The target was a thioredoxin family protein from Actinomycetota.

Target sequence: MDITILHVPDCPNLDVARVRVREALDGLDLTASVREIEVTSAAEAARLGMAGSPTVLVDGRDPFGGQTPSVACRLYRNGTSVDGAPSVAALVEVLAS

Starting minibinder sequence: QNAFKYPFIVDGDNIQFMGKQGLEELRKKHPNLSDEEIEKEFLKMVPEDVREEVKKQLEKMKQ

Computed backbone of the complex, before any changes:
């Protein structure tokens, strides 16, 4: 299992995304290769599949349904709240599938 | 086709927004507004339920 976190330079939500991915993997007792790739252009976003920063790819696919490649900021709806990364619960759901 | 429309897009359960570029485009349209007035106009374009989080994200980008 390969997990890739795509992000823009100085993304304010990268640390939160990194921590939540780690927490989800620990909660599932899963071993995965986790890498972070800095994306600086719209062309690279389209090529790598970054639908706003940060994007989390699982085995090269976006399990959170991002369709529009961009270098924009990405917000996630986590139940009734919104913030800049998928919730630990949402990550557990997609990784356990 | 044109999935991303200024300055934000609803993309399924996700929202994307162009903070820096969106503010710049509004400054071009409203050259007499202050930076605070431009930010207020930007936030009016964002759905109300995410407006506070967008404001927080804009502040983080200034740091």
């Amino acid at each position: 299992m390969d997990i890739t976190i795509l992000h823009v330079p100085d993304c304010p939500n990268l640390d939160v995304a990194r921590v939540r991915v780690r927490e989800a993997l620990d909660g599932l007792d899963l071993t995965a290769s986790v890498r972070e790739i800095e994306v600086t252009s719209a062309a690279e976003a389209a090529r790598l599949g970054m639908a706003g920063s940060p994007t989390v790819l699982v085995d090269g696919r976006d399990p959170f349904g991002g369709q529009t490649p961009s270098v924009a900021c990405r917000l996630y709806r986590n139940g009734t709240s919104v913030d800049g990364a998928p919730s630990v619960a949402a990550l557990v759901e997609v990784l356990a599938s | 086709q044109n999935a991303f429309k200024y300055p934000f897009i609803v993309d399924g359960d996700n929202i994307q927004f162009m903070g820096k570029q969106g503010l710049e485009e509004l400054r071009k349209k409203h050259p007499n507004l202050s930076d605070e007035e431009i930010e207020k106009e930007f936030l009016k374009m964002v759905p109300e339920d995410v407006r506070e989080e967008v404001k927080k994200q804009l502040e983080k980008m200034k740091q």

All structures and effects on binding were computed predictions rather than measurements.

The first design combined F4H, in a binder loop with no steady target contact, and V50E in helix 3, where valine had rested against the target's Val82. The pair was predicted to weaken binding. Glu50 kept that contact and formed a salt bridge with target Arg77, but the binder's Glu53 now lay close to target Asp83. Repulsion between these acids, or the loss of a hydrophobic side chain, may have outweighed the new bridge.

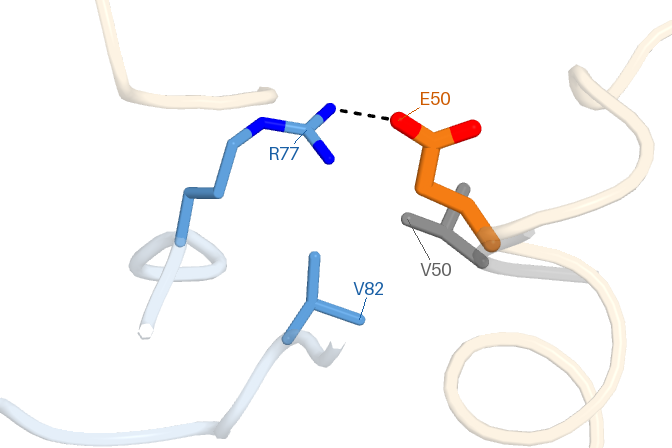
V50E beside target Arg77 and Val82, with the old side chain in gray, the new one in orange and target residues in blue. The close-ups each come from a single predicted structure, whose polar contacts are dashed; only those that persist from model to model count as bonds in the text.

The starting sequence, still the current lead, next received F17I and E53Q. Phe17 in strand 2 had shared a backbone hydrogen bond with target Cys73 and lain against Cys73 and Leu75, while Glu53 in helix 3 had touched target Leu75, Val82 and Asp83. The result was a poorer predicted binder that could not be placed confidently on the target. Isoleucine may have covered the hydrophobic surface less well than a ring, although either replacement could have been responsible.

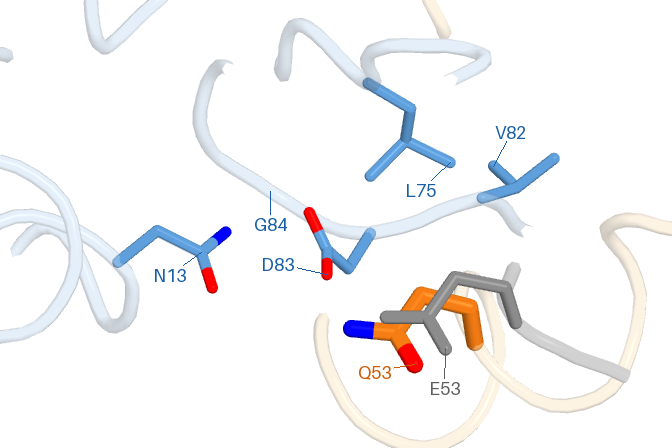
E53Q with nearby target residues, including Leu75, Val82 and Asp83.

D11E and I15E altered both binder strands. Asp11 in strand 1 had lain along the target's Gly66 to Thr68 loop, hydrogen bonding to its backbone, and Ile15 in strand 2 had paired with the backbone of target Leu75. The modelled interaction became far weaker, and no reliable arrangement emerged. A charge at position 15 would plausibly be costly, because strand pairing there could strip it of surrounding water.

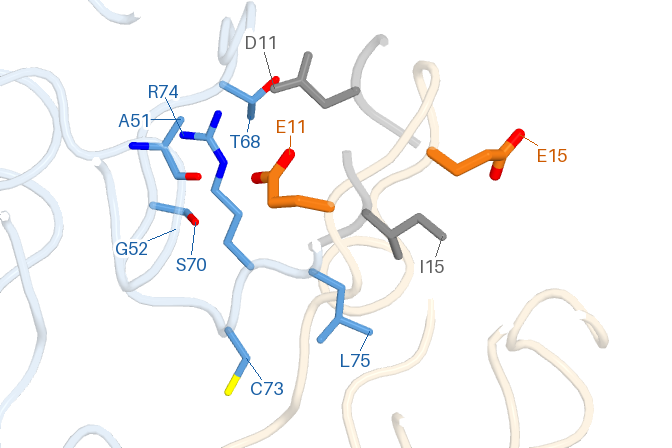
D11E and I15E overlaid on the earlier pose, near target Thr68, Arg74 and Leu75.

In helix 3, D49E lengthened the acid that bridged to target Arg77, and E53R reversed the charge beside target Leu75, Val82 and Asp83. By the model, this design was less likely to bind. Its position on the target was uncertain, so no contacts explained why a seemingly complementary arginine near Asp83 accompanied a loss.

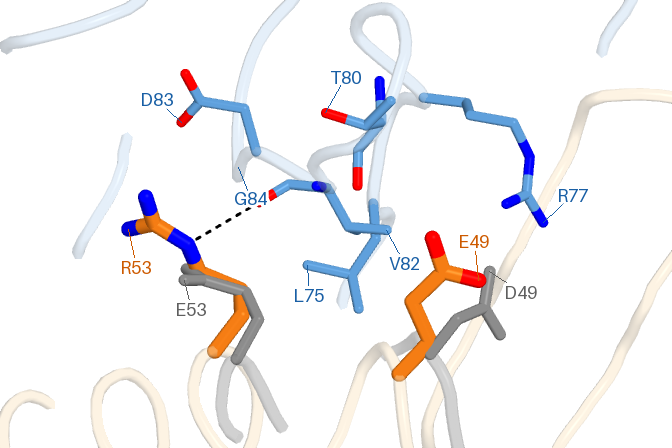
E53R and D49E near target Leu75, Arg77, Val82 and Asp83.

A3V changed a binder loop residue with no lasting target contact, while F17Q removed the ring lying on target Cys73 and Leu75. Predicted binding diminished sharply, and the model found no convincing complex. Glutamine can make the same backbone hydrogen bonds as phenylalanine, so the likelier loss was hydrophobic side-chain packing.

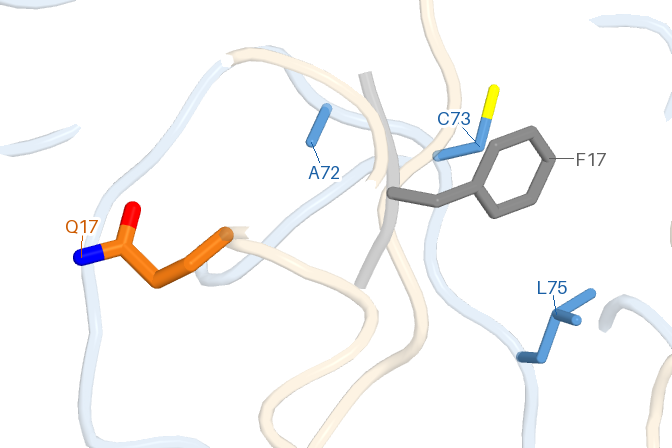
F17Q superimposed on the earlier pose, with target Ala72, Cys73 and Leu75.

I15A and F17E replaced the strand 2 residues whose backbones paired with target Leu75 and Cys73. Together they were predicted to weaken binding greatly, leaving no dependable placement. Shrinking one hydrophobic side chain and charging the other probably deprived the paired strand of its nonpolar support, though their separate shares were unknown.

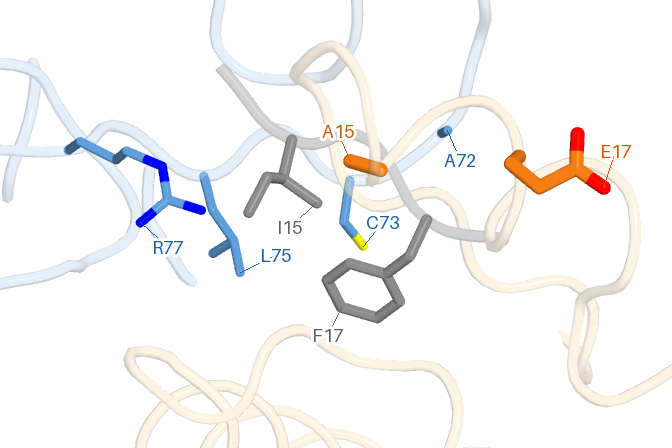
F17E and I15A laid onto the earlier pose, beside target Cys73, Leu75 and Arg77.

Another design joined I9K, where strand 1 touched target Thr68, with D49E at the helix 3 salt bridge to target Arg77. Predicted binding was essentially unchanged, and the starting sequence remained the current lead. Lys9 still touched Thr68 and Glu49 kept the bridge, suggesting that lysine's aliphatic stem could stand in for isoleucine and that either acid could reach the arginine. Binder Glu53 again approached the like charge of target Asp83.

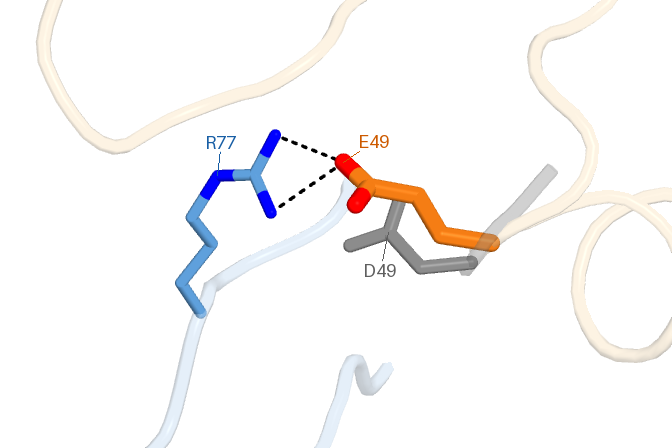
D49E opposite the target's Arg77.

F4I, at a loop position without steady contact, came with N14S in strand 2. Asn14 had hydrogen bonded to the backbone of target Phe64 and to Arg74, against which it also rested. The modelled interaction stayed about as strong, and neither replacement was kept. Ser14 preserved the Arg74 contacts and touched target Tyr76, perhaps offsetting the lost backbone bond.

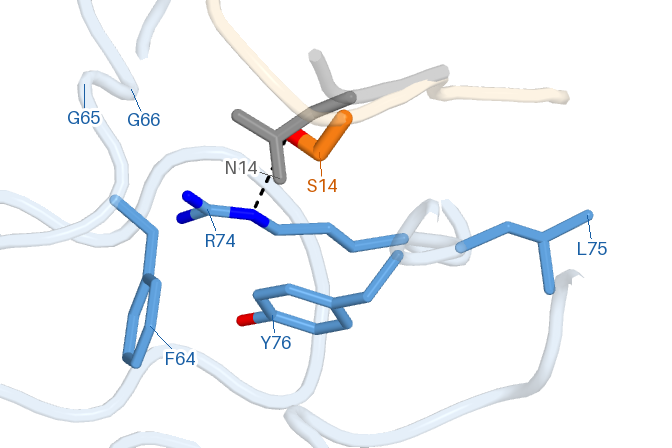
N14S among target residues including Phe64, Arg74 and Tyr76.

I9N and D11L both fell in strand 1, where Ile9 had touched target Thr68 and Asp11 had bonded to the backbone of target Gln67 and Thr68. These replacements were predicted to strengthen binding, and the design became the current lead. Asn9 hydrogen bonded to Thr68, while Leu11 leaned on Gln67 and bonded to it through its own backbone. Binder Asn14 exchanged its bond to target Phe64 for bonds to the backbone of Ala51 and Gln67, and also met Gly66. The gain may have come from this resettling along the target loop, but neither replacement could be credited alone.

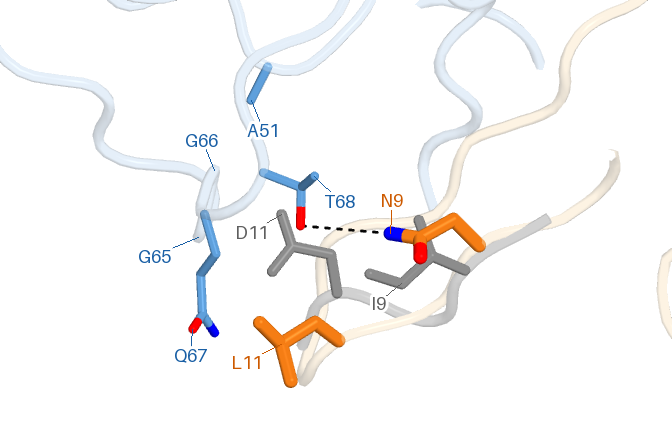
D11L and I9N alongside target Ala51, Gly66, Gln67 and Thr68.

On this background, H30N changed a binder loop without steady target contact, and M61L replaced a helix 3 methionine that touched target Cys73. The design was a poorer predicted binder and was set aside. Leu61 lay against target Pro12 instead. This exchange of one nonpolar contact for another did not by itself explain the decline.

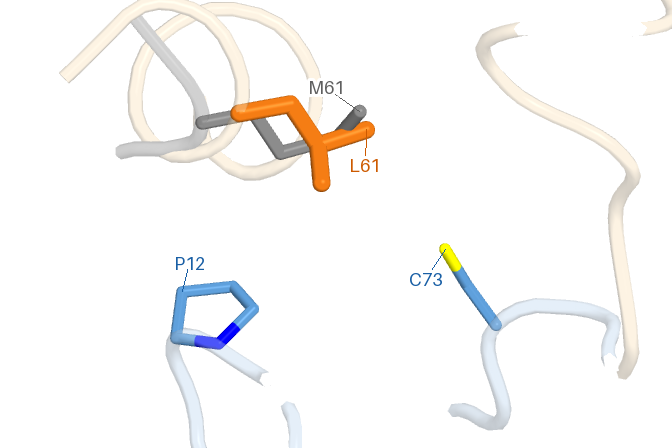
M61L with the target's Pro12 and Cys73.

F4V was then paired with Q57P. In the current lead, the loop residue Phe4 rested on target Thr68 and Ala72, while Gln57 in helix 3 hydrogen bonded to target Asn13 and touched Leu75. Binding became much less likely, by the model, and no trustworthy complex was obtained. Proline lacks the amide hydrogen that a helix needs, so distortion of helix 3 was a plausible cause, possibly compounded by loss of the ring.

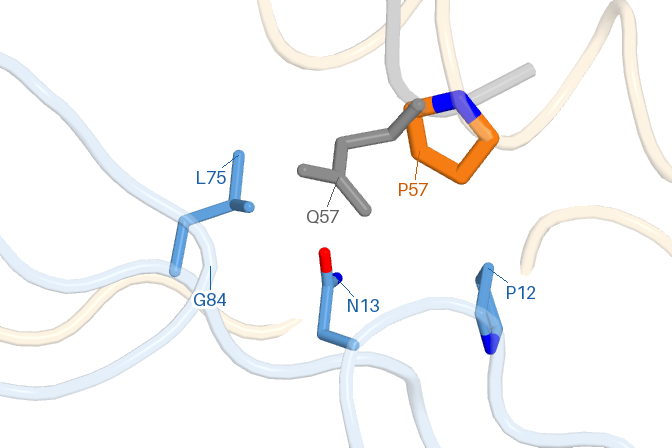
Q57P near target Pro12, Asn13 and Leu75.

F4Y added a hydroxyl to the ring beside target Thr68 and Ala72, and V54A shortened a helix 3 residue that only grazed target Leu75. The combination was predicted to diminish binding severely, with the binder's placement left unresolved. Val54 may have braced the binder's own fold, or the hydroxyl may have fitted poorly; the design did not distinguish between these possibilities.

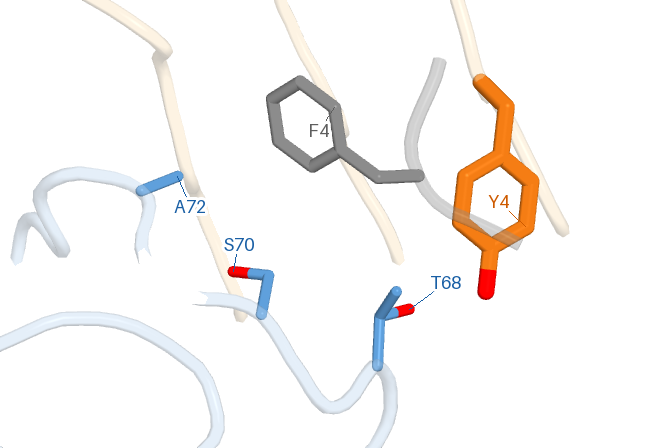
F4Y overlaid on the earlier pose, with target Thr68, Ser70 and Ala72.

R27K in helix 1 and V46G in a loop replaced binder residues that had no persistent contact with the target. The modelled interaction grew stronger, and both were carried into the current lead. Neither new residue engaged the target, but binder Val50 gained contact with target Leu75. Meanwhile, binder Phe4 left target Ala72, and binder Gln57 lost its hold on target Asn13 and Leu75. A more flexible loop might have let helix 3 settle differently, although the contacts offered no clear explanation.

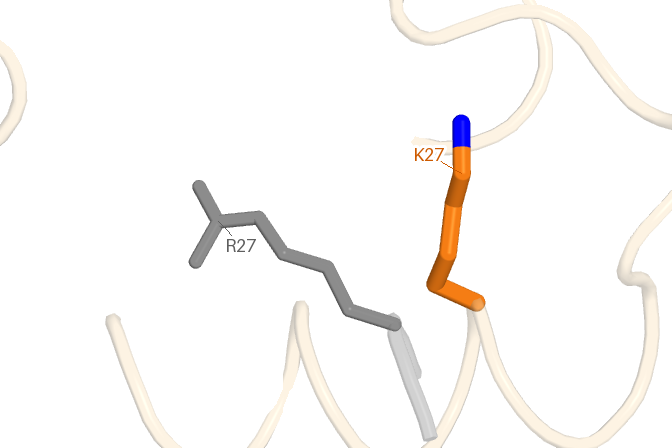
R27K in the binder, with no target residue near enough to be drawn.

K5S and H30N altered binder loop positions that likewise lacked steady target contacts. They made no appreciable difference to predicted binding and were not retained. Both new residues stayed clear of the interface, which probably explained the tolerance, while binder Leu11 regained a backbone hydrogen bond to target Gln67.

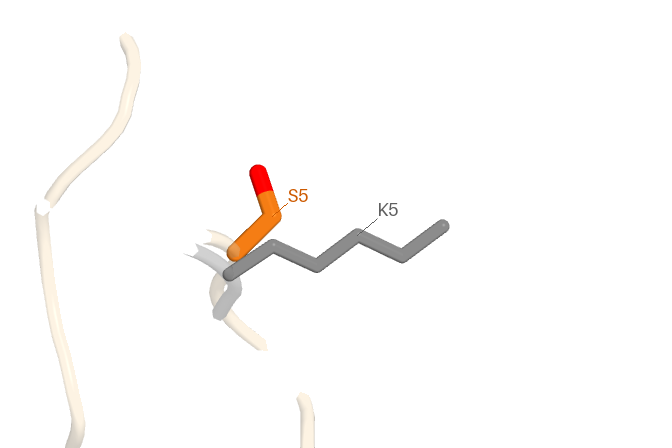
K5S in the binder, with no target residue within drawing range.

M18F replaced a loop methionine lying against target Ala72, and E53K reversed the helix 3 charge beside target Val82 and Asp83. This pair was predicted to weaken binding. Yet Phe18 touched target Val71 as well as Ala72, Lys53 formed a salt bridge with Asp83, and binder Gly12 and Asp13 made backbone bonds to target Arg77. Binder Asn14, however, lost its contacts with target Ala51, Gly66 and Gln67. That anchorage may have been worth more than the new interactions.

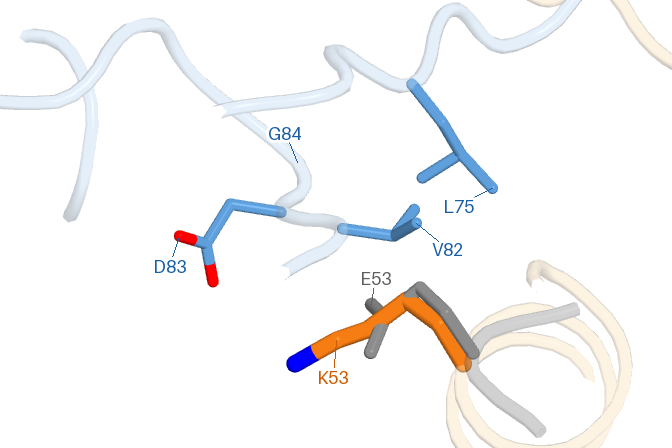
E53K facing target Leu75, Val82, Asp83 and Gly84.

P7Y, in a binder loop without stable target contact, accompanied M18R at the methionine touching target Ala72. By the model, the design was less likely to bind than the current lead. Neither new side chain held on to the target, although binder Gln57 and Lys60 regained contact with target Asn13 and Pro12, respectively. A charged arginine was probably a poor partner for the small, nonpolar alanine, and removing proline may also have loosened the binder.

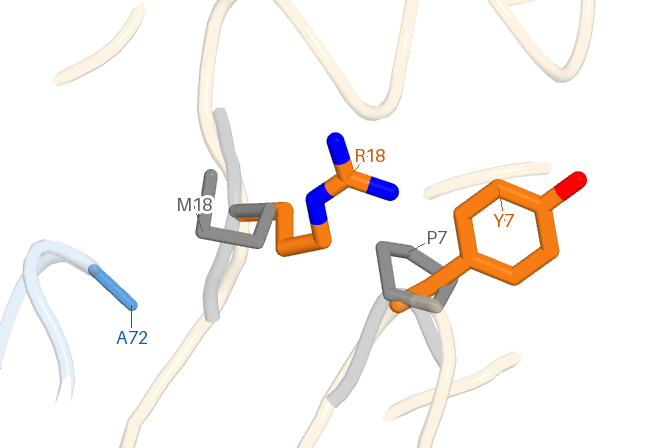
M18R and P7Y shown with target Ala72.

N14W was combined with D49E. By this stage, Asn14 in strand 2 hydrogen bonded to the backbone of target Ala51, Gln67 and Thr68, while Asp49 in helix 3 still bridged to target Arg77. The result was a far poorer predicted binder with no credible placement. Because Glu49 had kept its bridge in an earlier design, suspicion fell on tryptophan, whose bulky ring could not readily reproduce the bonds of a small amide.

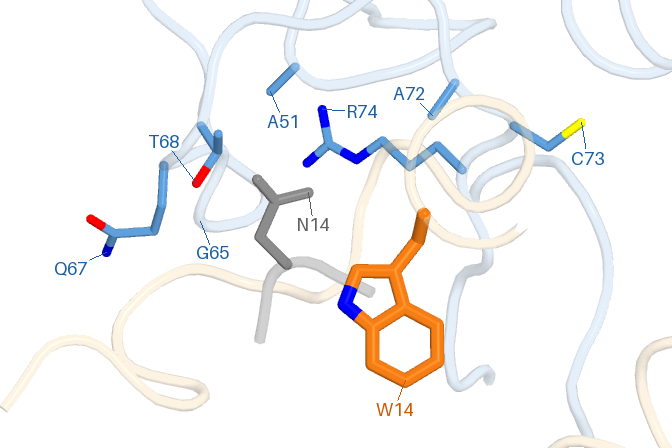
N14W superimposed on the earlier pose, near target Ala51, Gln67, Thr68 and Arg74.

Q1S changed the binder's first residue, which had no steady target contact, and M61L replaced the helix 3 methionine that now only brushed target Cys73. The pair was predicted to boost binding and became part of the current lead. Leu61 and binder Lys60 rested against target Pro12, and binder Gln57 recovered its contacts with target Asn13 and Leu75. The end of the helix thus appeared better seated. Since M61L had earlier accompanied a decline, any benefit from leucine probably depended on the surrounding sequence.

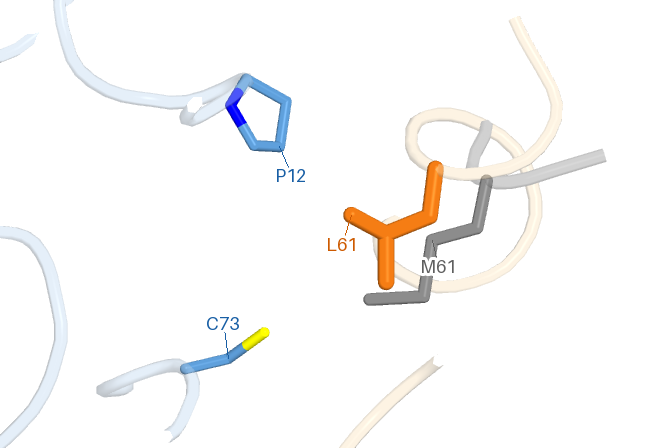
M61L next to target Pro12 and Cys73.

This last design was the best overall and a far better predicted binder than the start. It carried Q1S, I9N, D11L, R27K, V46G and M61L.

Final sequence: SNAFKYPFNVLGDNIQFMGKQGLEELKKKHPNLSDEEIEKEFLKMGPEDVREEVKKQLEKLKQ

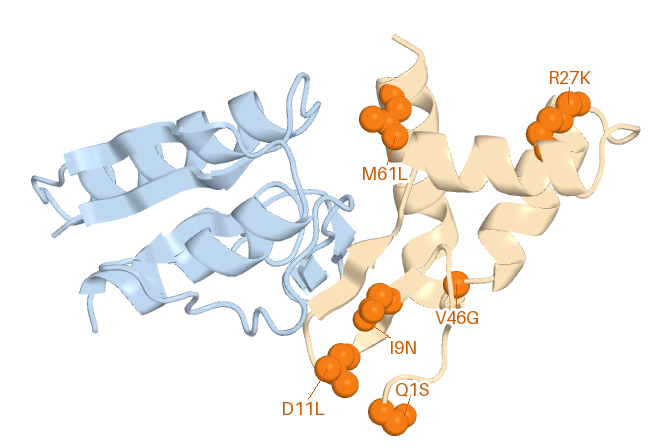
The whole final complex, with the target in pale blue, the binder in pale orange and side chains that differ from the start as orange spheres.

The predictions favored a binder whose strand 2 paired with the backbone of target Cys73 and Leu75, supported by hydrophobic Ile15 and aromatic Phe17. Beside them, the binder's compact amides Asn14 and Gln16 bonded to the target backbone around Ala51 and Thr68. Asn9 and Leu11 were favored as a pair in strand 1, and binder Met18 suited target Ala72. Helix 3 supplied the rest: an acid at position 49 for target Arg77, nonpolar Val50 for target Leu75 and Val82, Gln57 for target Asn13, and Lys60 and Leu61 against target Pro12. No design replacing binder Glu53 improved predicted binding, despite the nearby target Asp83.

Although the replacements came in pairs, which limited attribution, the predictions argued against polar or charged residues at binder positions 15 and 17, a bulky ring at 14, arginine at 18, an acid at 50 and proline within helix 3. They favored preserving the backbone hydrogen bonds and their hydrophobic surroundings over adding salt bridges.